Engineer: The target is a probable [Fe-S]-dependent transcriptional repressor, or one domain of it, and the binder is an antibody Fv.

Target: MASLLQVRDALAICGSAQAQQLSRQLNAPLPLVQAMLDRLIALGKAECRVMDDGGCLSGACKHCPEGKACTTRVYRLKA

Starting design: VH: QVQLQQSGPELVRPGASVKMSCKASGYDFTKQFLHWVKQRPGQALEWIGMIFPQYSYTTLNQKFRGKATLNVDKSSNTAYMQLSSLTSEDSAVYYCARLETSRSYWGQGTTLTVSS VL: DIQMTQSPASLSASVGETVTITCRASENIGNVLTWYQQKQGKSPQLLVYNANNLAEGVPSRFSGSGSGTQFSLKINSLQPEDFGGYFCQHEDELNITFGGGTKLEVK

In silico complex, binder last:
């Protein structure tokens, strides 16, 4: 069960995170977590940085199916 | 073009329930929050709540808990709001809306009149 | 809960005048403040977002200002189509809050 507060609090604990990480931590569907992150950004509470392929910091990035488009969005709370 | 088409006016008796609709077009209905807002004549708007249609995930203003119920029918791109235990305080225009930072899209409103 | 106090509740002015409407938040809301116009019998229309950004298609005679707890909507050189209702809005993680509204009437 995810809420805007729970997503905000999870980011505070993690420092920064991908939407997939928050989806797993909160046991919530990825599209819902993404929508909540988008609202936190609209509220001025969070920010997103787009990382090149190097933003996939796990070895899983070299296993991207179909060869590419590892565009990674990393979210954090604004100061 | 994003459009939100609401159901027609309702005239009901106190104590009854009513269900009104908001049909969305021009965007992926399942992937955007849809809001409901109340406006009594000559008064401020009040936020009722919002729904994320893909999962029927709802957030209600605490003032409307037990009063309003939000649902969707994804196959028809239609959102519904049911109001229960109607009183004269529920007489108002009700809007559905998409509220984004730099844009807003509003339905035309549904007028509810609760009269004995 | 954050409360939005809007003033004045009603305002009379003539075409060509400049008017200012204010909105006060009960706590610091940064710049997360939206202004709407609502003509009688019509749905609201967005004027200003994030305190001072004009929405697309809004005439430059409208401007918003403020941050923190004090916000203003200014309308320079009023036109006949500017008479109607105006209200502010704030959203946070819990809910959406609207100001009480201002009715701008022709004198």
């Amino acid at each position: 069960m995810a809420s805007l507060l729970q997503v905000r609090d999870a980011l505070a604990i993690c420092g920064s995170a991908q939407a997939q990480q928050l989806s797993r931590q909160l046991n919530a569907p990825l599209p819902l977590v993404q929508a909540m992150l988008d609202r936190l950004i609209a509220l001025g509470k969070a920010e997103c940085r787009v990382m090149d392929d190097g933003g996939c910091l796990s070895g899983a990035c070299k296993h991207c199916p179909e060869g590419k488009a590892c565009t990674t969005r990393v979210y954090r709370l604004k100061a | 073009q994003v459009q939100l088409q609401q159901s027609g006016p309702e005239l009901v008796r106190p104590g009854a329930s009513v269900k009104m609709s908001c049909k969305a077009s021009g965007y992926d209905f399942t992937k955007q929050f849809l809001h409901w807002v109340k406006q009594r004549p000559g008064q401020a708007l009040e936020w009722i709540g919002m729904i994320f249609p893909q999962y029927s995930y709802t957030t209600l203003n605490q003032k409307f808990r037990g009063k309003a119920t939000l649902n969707v029918d994804k196959s028809s791109n239609t959102a519904y709001m049911q109001l229960s235990s109607l009183t004269s305080e529920d007489s108002a225009v009700y809007y559905c809306a998409r509220l984004e930072t730099s844009r807003s899209y509003w339905g035309q409103g549904t007028t509810l009149t609760v009269s004995s | 809960d954050i409360q939005m106090t809007q003033s004045p509740a009603s305002l009379s002015a003539s075409v060509g005048e400049t008017v200012t409407i204010t909105c006060r938040a009960s706590e610091n809301i940064g710049n997360v403040l939206t202004w709407y116009q609502q003509k009688q019998g019509k749905s609201p229309q967005l004027l200003v977002y994030n305190a001072n950004n004009l929405a697309e298609g809004v005439p430059s005679r409208f401007s918003g200002s403020g941050s923190g707890t004090q916000f203003s909507l200014k309308i320079n050189s009023l036109q006949p189509e500017d008479f109607g209702g105006y209200f502010c809005q704030h959203e946070d993680e819990l809910n959406i809050t609207f100001g009480g509204g201002t009715k701008l009437e022709v004198k």

Where is the site?

Analyst: It is mostly helical, with a nonpolar surface including Leu4, Leu5, Leu32, Ala35, Met36 and Leu43, and positive charges at Arg8, Arg39 and the loop residue Lys45. Binder residues carry HC or LC for heavy or light chain, numbered sequentially along each; unprefixed residues are the target's. All structures and binding effects here are computed, not measured.

Engineer: Would LC p.Leu94Arg, in CDR-L3, outcompete the starting design?

Analyst: Yes, by a wide predicted margin, so it becomes the working design. Arginine's long stem keeps leucine's contact with Leu5. HC Phe33 gains packing against Met36 and HC Met50 against Leu4, while LC Glu93 loses its packing against Lys45. The added packing may help, but the contacts explain the gain poorly, since the new charge sits near the similarly positive Arg8.

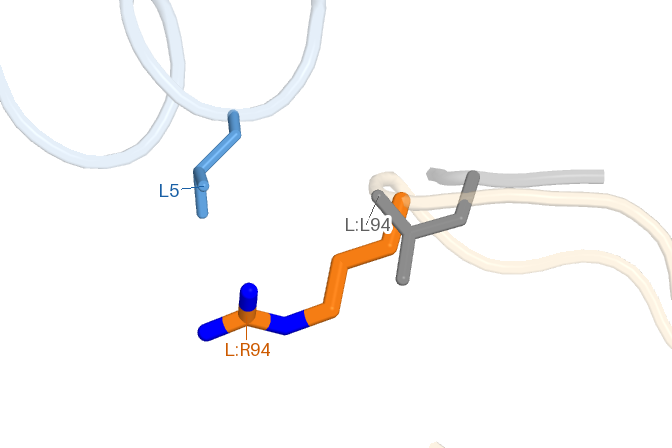
LC p.Leu94Arg beside Leu5, with the old side chain gray, the new one orange and target residues blue. In every panel, a dashed line is a polar contact in that particular model; the text follows the consensus of the predictions, so the two can differ.

Engineer: Does HC p.Thr101Ser, in CDR-H3, do anything to binding?

Analyst: Yes, it weakens predicted binding. Both residues only graze Ala42, and HC His35 even gains a hydrogen bond to Arg39, so the contacts don't account for the loss. Threonine stays.

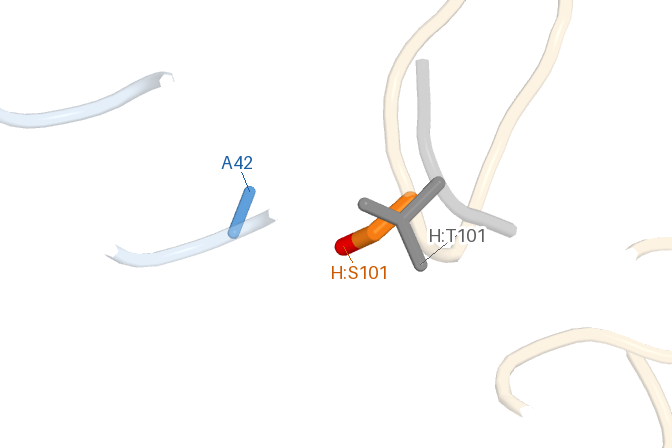
HC p.Thr101Ser with the target's Ala42.

Engineer: Tell me whether LC p.Arg94Trp affects binding.

Analyst: It seems to: predicted binding weakens sharply. The arginine lies against Leu5, but tryptophan yields no reliable pose. As leucine and arginine both fit, a broad, rigid ring may be too bulky here.

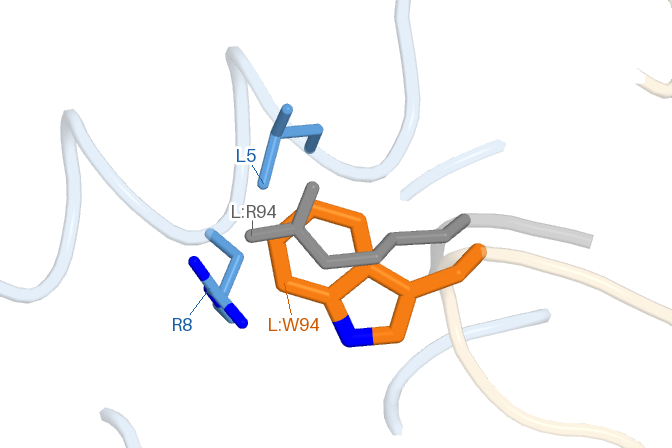
LC p.Arg94Trp with the target's Leu5 and Arg8.

Engineer: Is HC p.Phe52Asp, in CDR-H2, better, worse or a tie?

Analyst: Far worse, by prediction. Phenylalanine covers Leu32 and Ala35. With aspartate the binder docks differently, and the new side chain hydrogen-bonds to Ser16 and forms a salt bridge with Arg76. The original nonpolar patch probably cannot compensate for burying a charge.

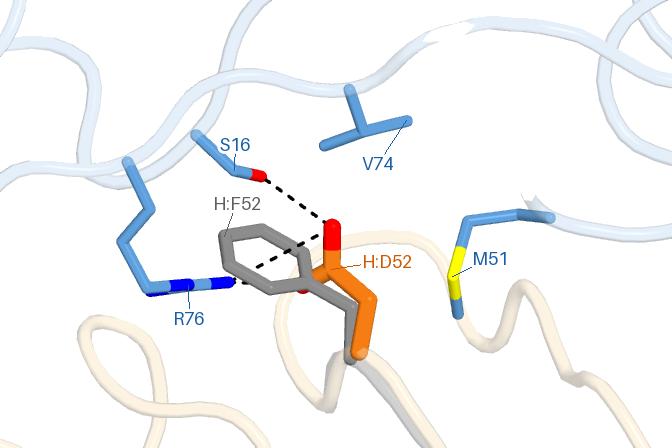
HC p.Phe52Asp with Ser16, Met51, Val74 and Arg76, the old binder laid onto the new pose.

Engineer: Which way does binding move with LC p.Glu91Met?

Analyst: Steeply downward in the prediction. This CDR-L3 glutamate forms a salt bridge with Arg39 and rests against Leu43. Methionine could supply the packing but not the charge, which may be why no dependable pose emerges.

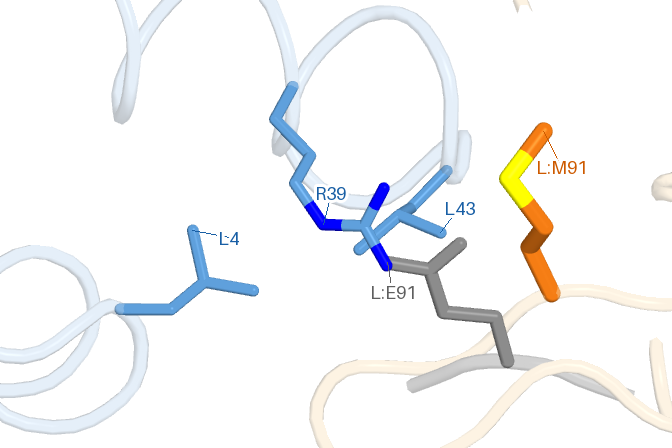
LC p.Glu91Met with the target's Leu4, Arg39 and Leu43.

Engineer: Is binding preserved, improved or reduced after HC p.Phe33Asp?

Analyst: Greatly reduced, as modelled. The CDR-H1 ring sits against Ala35 and Met36, and without it the binder has no convincing placement. Although Arg39 is nearby, this spot seems to need nonpolar cover more than a negative charge.

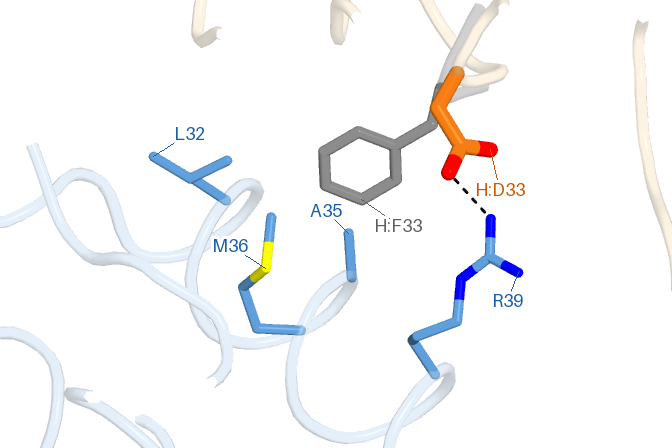
HC p.Phe33Asp with the target's Leu32, Ala35, Met36 and Arg39.

Engineer: Would LC p.Glu91Tyr outcompete the working design?

Analyst: No, it is predicted to lose heavily, and its pose is unresolved. Tyrosine offers a ring and a hydroxyl but cannot replace the salt bridge to Arg39. Two quite different neutral residues fare alike, which points to the charge.

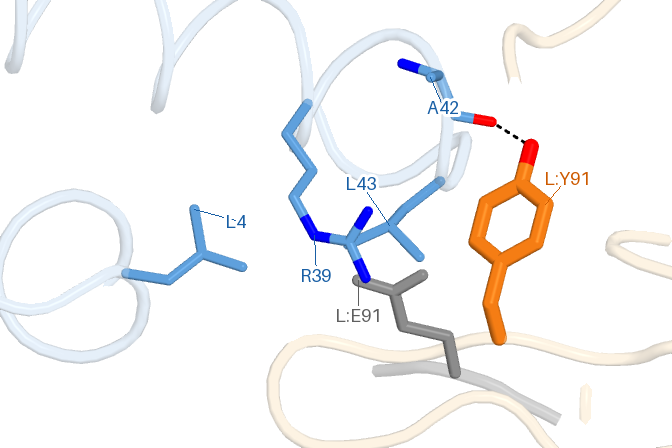
LC p.Glu91Tyr with the target's Leu4, Arg39, Ala42 and Leu43.

Engineer: Does HC p.Phe52Tyr change anything?

Analyst: Yes, it strengthens predicted binding and joins the working design. The ring still covers Leu32 and Ala35, unlike aspartate. No new hydrogen bond appears, so the contacts leave the hydroxyl's benefit unexplained.

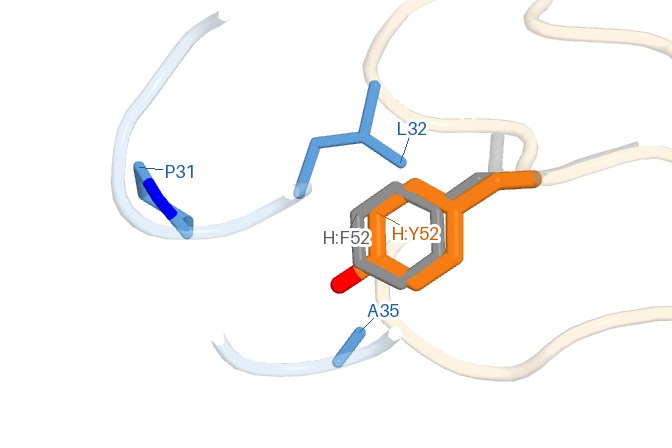
HC p.Phe52Tyr with the target's Pro31, Leu32 and Ala35.

Engineer: Tell me whether LC p.Glu93Leu affects binding.

Analyst: It seems to: computed binding is much weaker. This CDR-L3 glutamate lies against Leu4, Leu5 and Arg8 and forms salt bridges with Arg8 and Lys45. Leucine keeps only the packing against Leu5 and Arg8. HC Met50 also loses Leu4, and HC Tyr57 its hydrogen bond to the Ser3 backbone. A new hydrogen bond from HC His35 to Arg39 apparently cannot make up for all that.

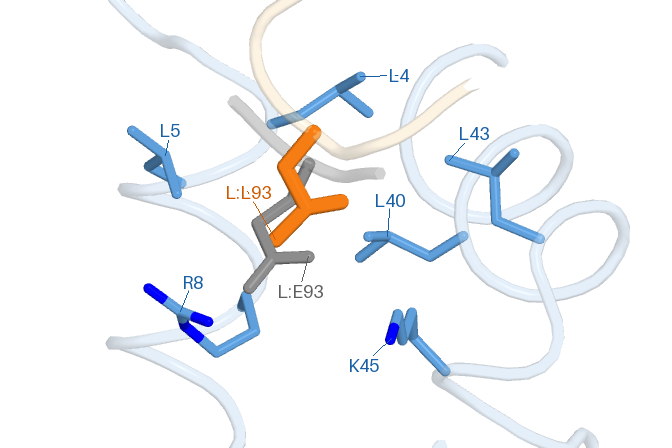
LC p.Glu93Leu with the target's Leu4, Leu5, Arg8, Leu40, Leu43 and Lys45.

Engineer: Better, worse or a tie for HC p.Tyr52Asp + HC p.Tyr57Phe + HC p.Glu100Thr + LC p.Asp92Asn?

Analyst: Predicted to be much worse, with no trustworthy pose. HC Tyr52 covers Leu32 and Ala35, while HC Tyr57 touches the first three target residues, Leu32 and Met36, hydrogen-bonding to the backbone of Ala2 and Ser3. The two acidic residues make only faint contact. Aspartate at HC 52 is a suspect, given its earlier result, but four simultaneous swaps prevent assigning blame.

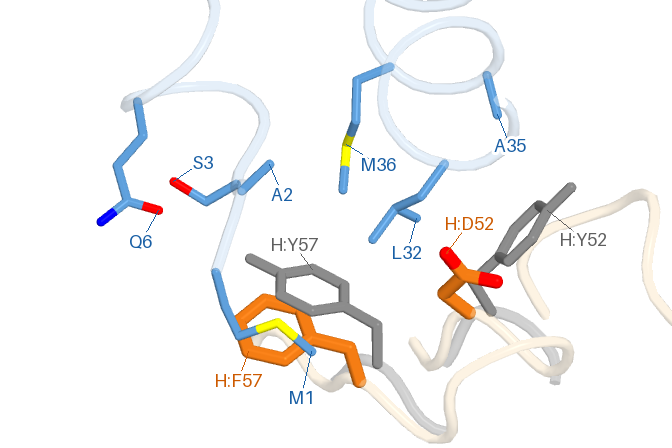
HC p.Tyr57Phe + HC p.Tyr52Asp near Ala2, Ser3, Leu32 and Ala35, the variant laid onto the earlier design's pose.

Engineer: Which direction does LC p.Glu93Ile take binding?

Analyst: Far downward, according to the prediction. Isoleucine touches Leu4, Leu5, Arg8, Leu40 and Lys45, and LC Asp92 picks up a salt bridge to Lys45. But glutamate's own salt bridges vanish, along with the contacts of HC Phe33 with Met36, HC Met50 with Leu4 and HC Tyr57 with the Ser3 backbone by hydrogen bond. Together with the leucine result, this suggests that nonpolar contact cannot substitute for charge here.

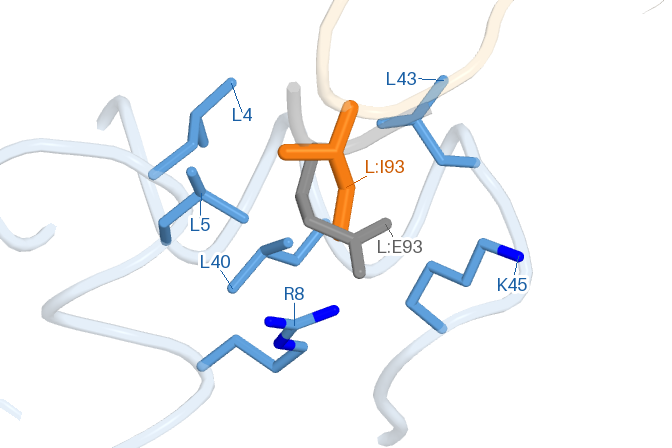
LC p.Glu93Ile with the target's Leu4, Leu5, Arg8, Leu40, Leu43 and Lys45.

Engineer: Is binding preserved, improved or reduced with HC p.Leu99Gln + LC p.Glu91Leu + LC p.Asp92Trp + LC p.Glu93Trp?

Analyst: Severely reduced in the model, with no settled pose. Three consecutive acidic residues disappear, including the partners of Arg8, Arg39 and Lys45. HC Leu99, which makes a backbone hydrogen bond with Arg39, changes too. The lost salt bridges are a plausible cause, though no swap is isolated.

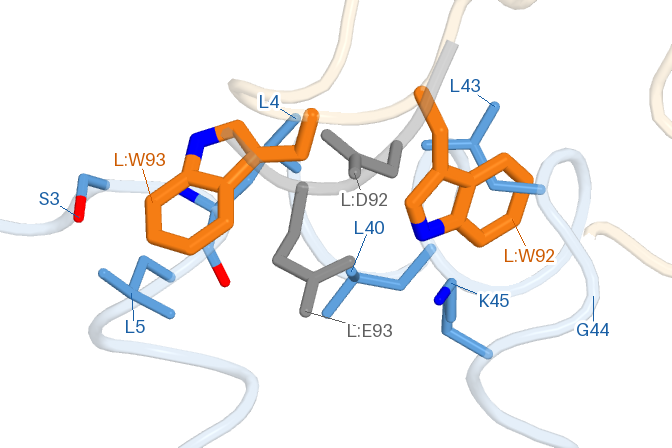
LC p.Glu93Trp + LC p.Asp92Trp near Leu4, Leu5, Leu43 and Lys45, the variant laid onto the earlier design's pose.

Engineer: Would HC p.Leu99Lys outcompete the working design?

Analyst: No, it is expected to lose. The backbone hydrogen bond between this CDR-H3 position and Arg39 is gone, leaving only a glancing contact. Lysine may shift the loop or be repelled by the arginine.

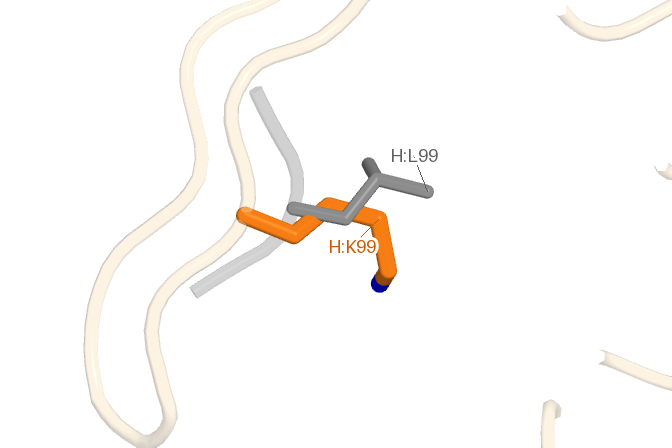
HC p.Leu99Lys, with no target residue close enough to be drawn.

Engineer: Does HC p.Tyr57His, in CDR-H2, do anything to binding?

Analyst: Yes, it strengthens modelled binding and is carried forward. Histidine keeps Met1, Ala2, Leu32 and the hydrogen bond to the Ala2 backbone, but gives up Ser3 and Met36. A smaller residue may sit more comfortably by the target's N-terminus, though the contacts themselves show no gain.

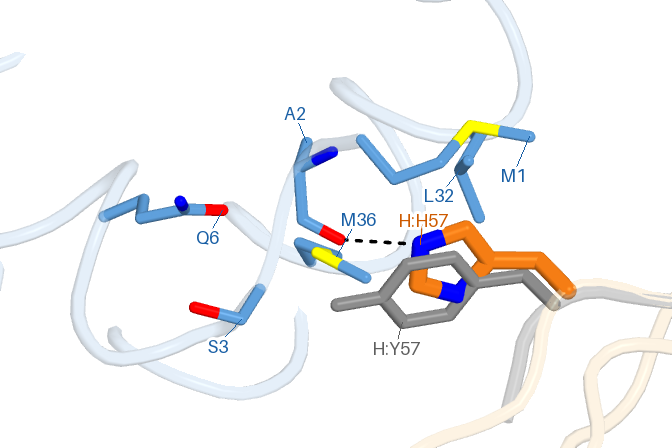
HC p.Tyr57His with the target's Met1, Ala2, Ser3, Gln6, Leu32 and Met36.

Engineer: Tell me whether HC p.Phe33Tyr + HC p.Tyr52Pro + HC p.His57Phe + HC p.Leu99Tyr affects binding.

Analyst: It seems to: predicted binding drops steeply, and no credible pose remains. Proline removes the ring over Leu32 and Ala35 and constrains the backbone, while phenylalanine lacks histidine's hydrogen-bonding groups near Ala2. The other swaps add bulk near Met36 and Arg39. Any of them could contribute.

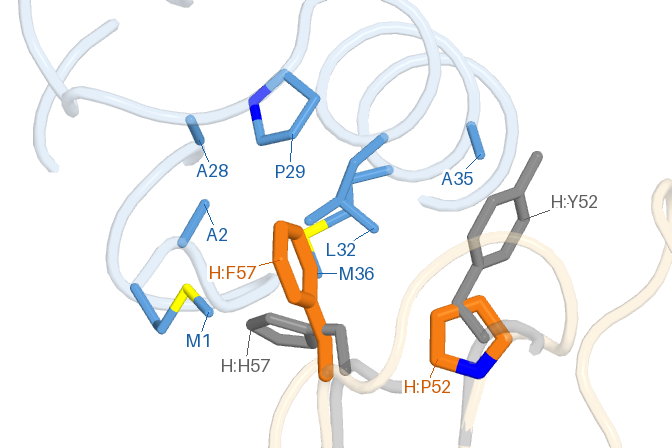
HC p.His57Phe + HC p.Tyr52Pro near Met1, Ala2, Leu32 and Ala35, the variant laid onto the earlier design's pose.

Engineer: Better, worse or a tie for HC p.Gln32Lys + HC p.Tyr55Phe + HC p.His57Thr + HC p.Thr58Ala?

Analyst: Better, by prediction, so all four enter the working design. HC Phe55 keeps tyrosine's contacts with Pro29, Pro31 and Leu32, a nonpolar patch that suits a plain ring. HC Thr57 touches only Leu32, dropping Met1 and Ala2, including the hydrogen bond. HC positions 32 and 58 have no steady contact before or after. The contacts don't explain the gain, and no single swap can claim it.

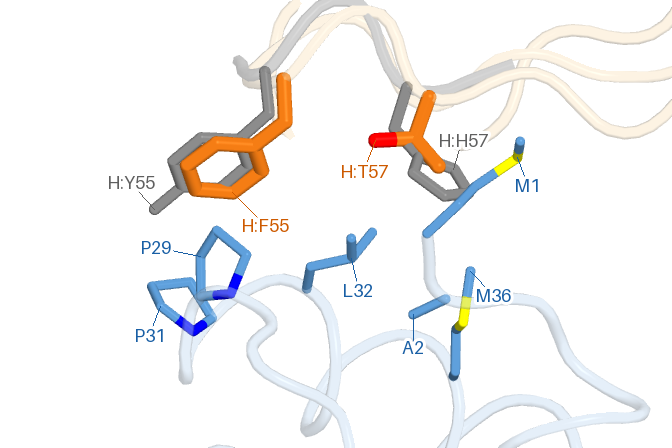
HC p.His57Thr + HC p.Tyr55Phe with the target's Met1, Ala2, Pro29, Pro31, Leu32 and Met36.

Engineer: Which way does binding go with HC p.Met50Tyr + HC p.Tyr52Ile + HC p.Phe55Leu + LC p.Val32Thr?

Analyst: Sharply downward, as computed. Packing fades to light contact at HC 50 with Leu4, HC 52 with Leu32 and Ala35, and LC 32 with Leu43. HC Leu55 misses Pro29, and HC Thr57 trades Leu32 for Met1. HC Phe33 gains packing against Arg39, and HC Thr101 a hydrogen bond to the Ala42 backbone, but the looser nonpolar fit probably outweighs both. The individual effects remain inseparable.

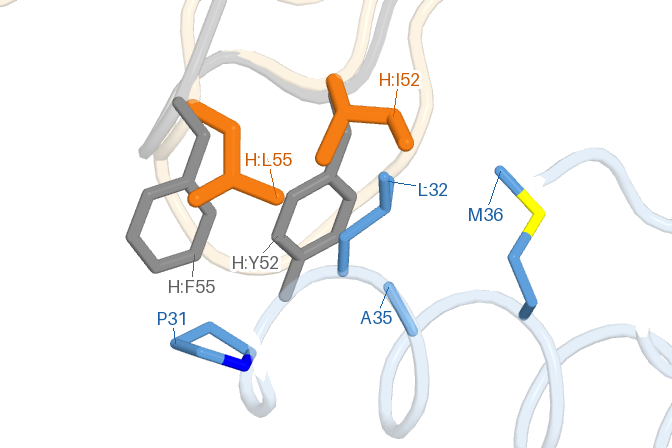
HC p.Phe55Leu + HC p.Tyr52Ile with Pro31, Leu32, Ala35 and Met36, the old binder laid onto the new pose.

Engineer: Which design is best overall?

Analyst: The one carrying HC p.Gln32Lys + HC p.Phe52Tyr + HC p.Tyr55Phe + HC p.Tyr57Thr + HC p.Thr58Ala + LC p.Leu94Arg. It is predicted to bind far better than the start, with a confidently modelled interface.

Final design: VH: QVQLQQSGPELVRPGASVKMSCKASGYDFTKKFLHWVKQRPGQALEWIGMIYPQFSTATLNQKFRGKATLNVDKSSNTAYMQLSSLTSEDSAVYYCARLETSRSYWGQGTTLTVSS VL: DIQMTQSPASLSASVGETVTITCRASENIGNVLTWYQQKQGKSPQLLVYNANNLAEGVPSRFSGSGSGTQFSLKINSLQPEDFGGYFCQHEDERNITFGGGTKLEVK

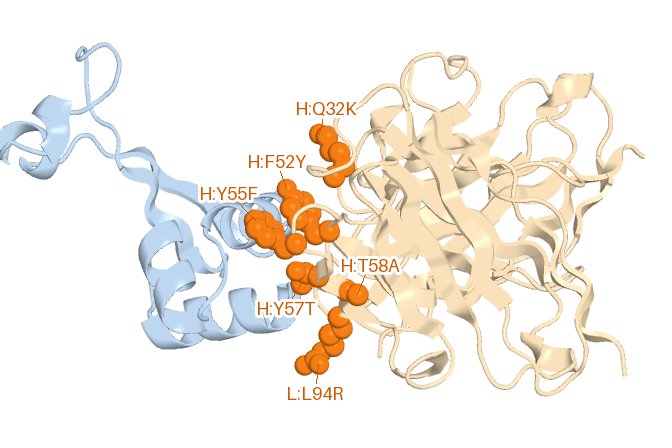
The whole final complex, with the target pale blue, the binder pale orange and side chains that differ from the start as orange spheres.

Engineer: So what does this target want from a binder?

Analyst: The predictions favor negative charge facing its basic residues: glutamate at LC 91 for Arg39, and at LC 93 for Arg8 and Lys45. They also favor aromatic cover for its nonpolar surface, with phenylalanine at HC 33 over Ala35 and Met36, and tyrosine at HC 52 over Leu32 and Ala35. Arginine is the best residue tried at LC 94, against Leu5.

A ring at HC 55 by the prolines, HC Met50 against Leu4 and LC Val32 against Leu43 complete the packing, though none is tested alone. HC 57 accepts residues smaller than tyrosine, and HC Thr101 hydrogen-bonds to Arg39 in the final model. The predictions argue against neutral replacements for either glutamate, aspartate at HC 33 or 52, tryptophan at LC 94, lysine at HC 99 and serine at HC 101.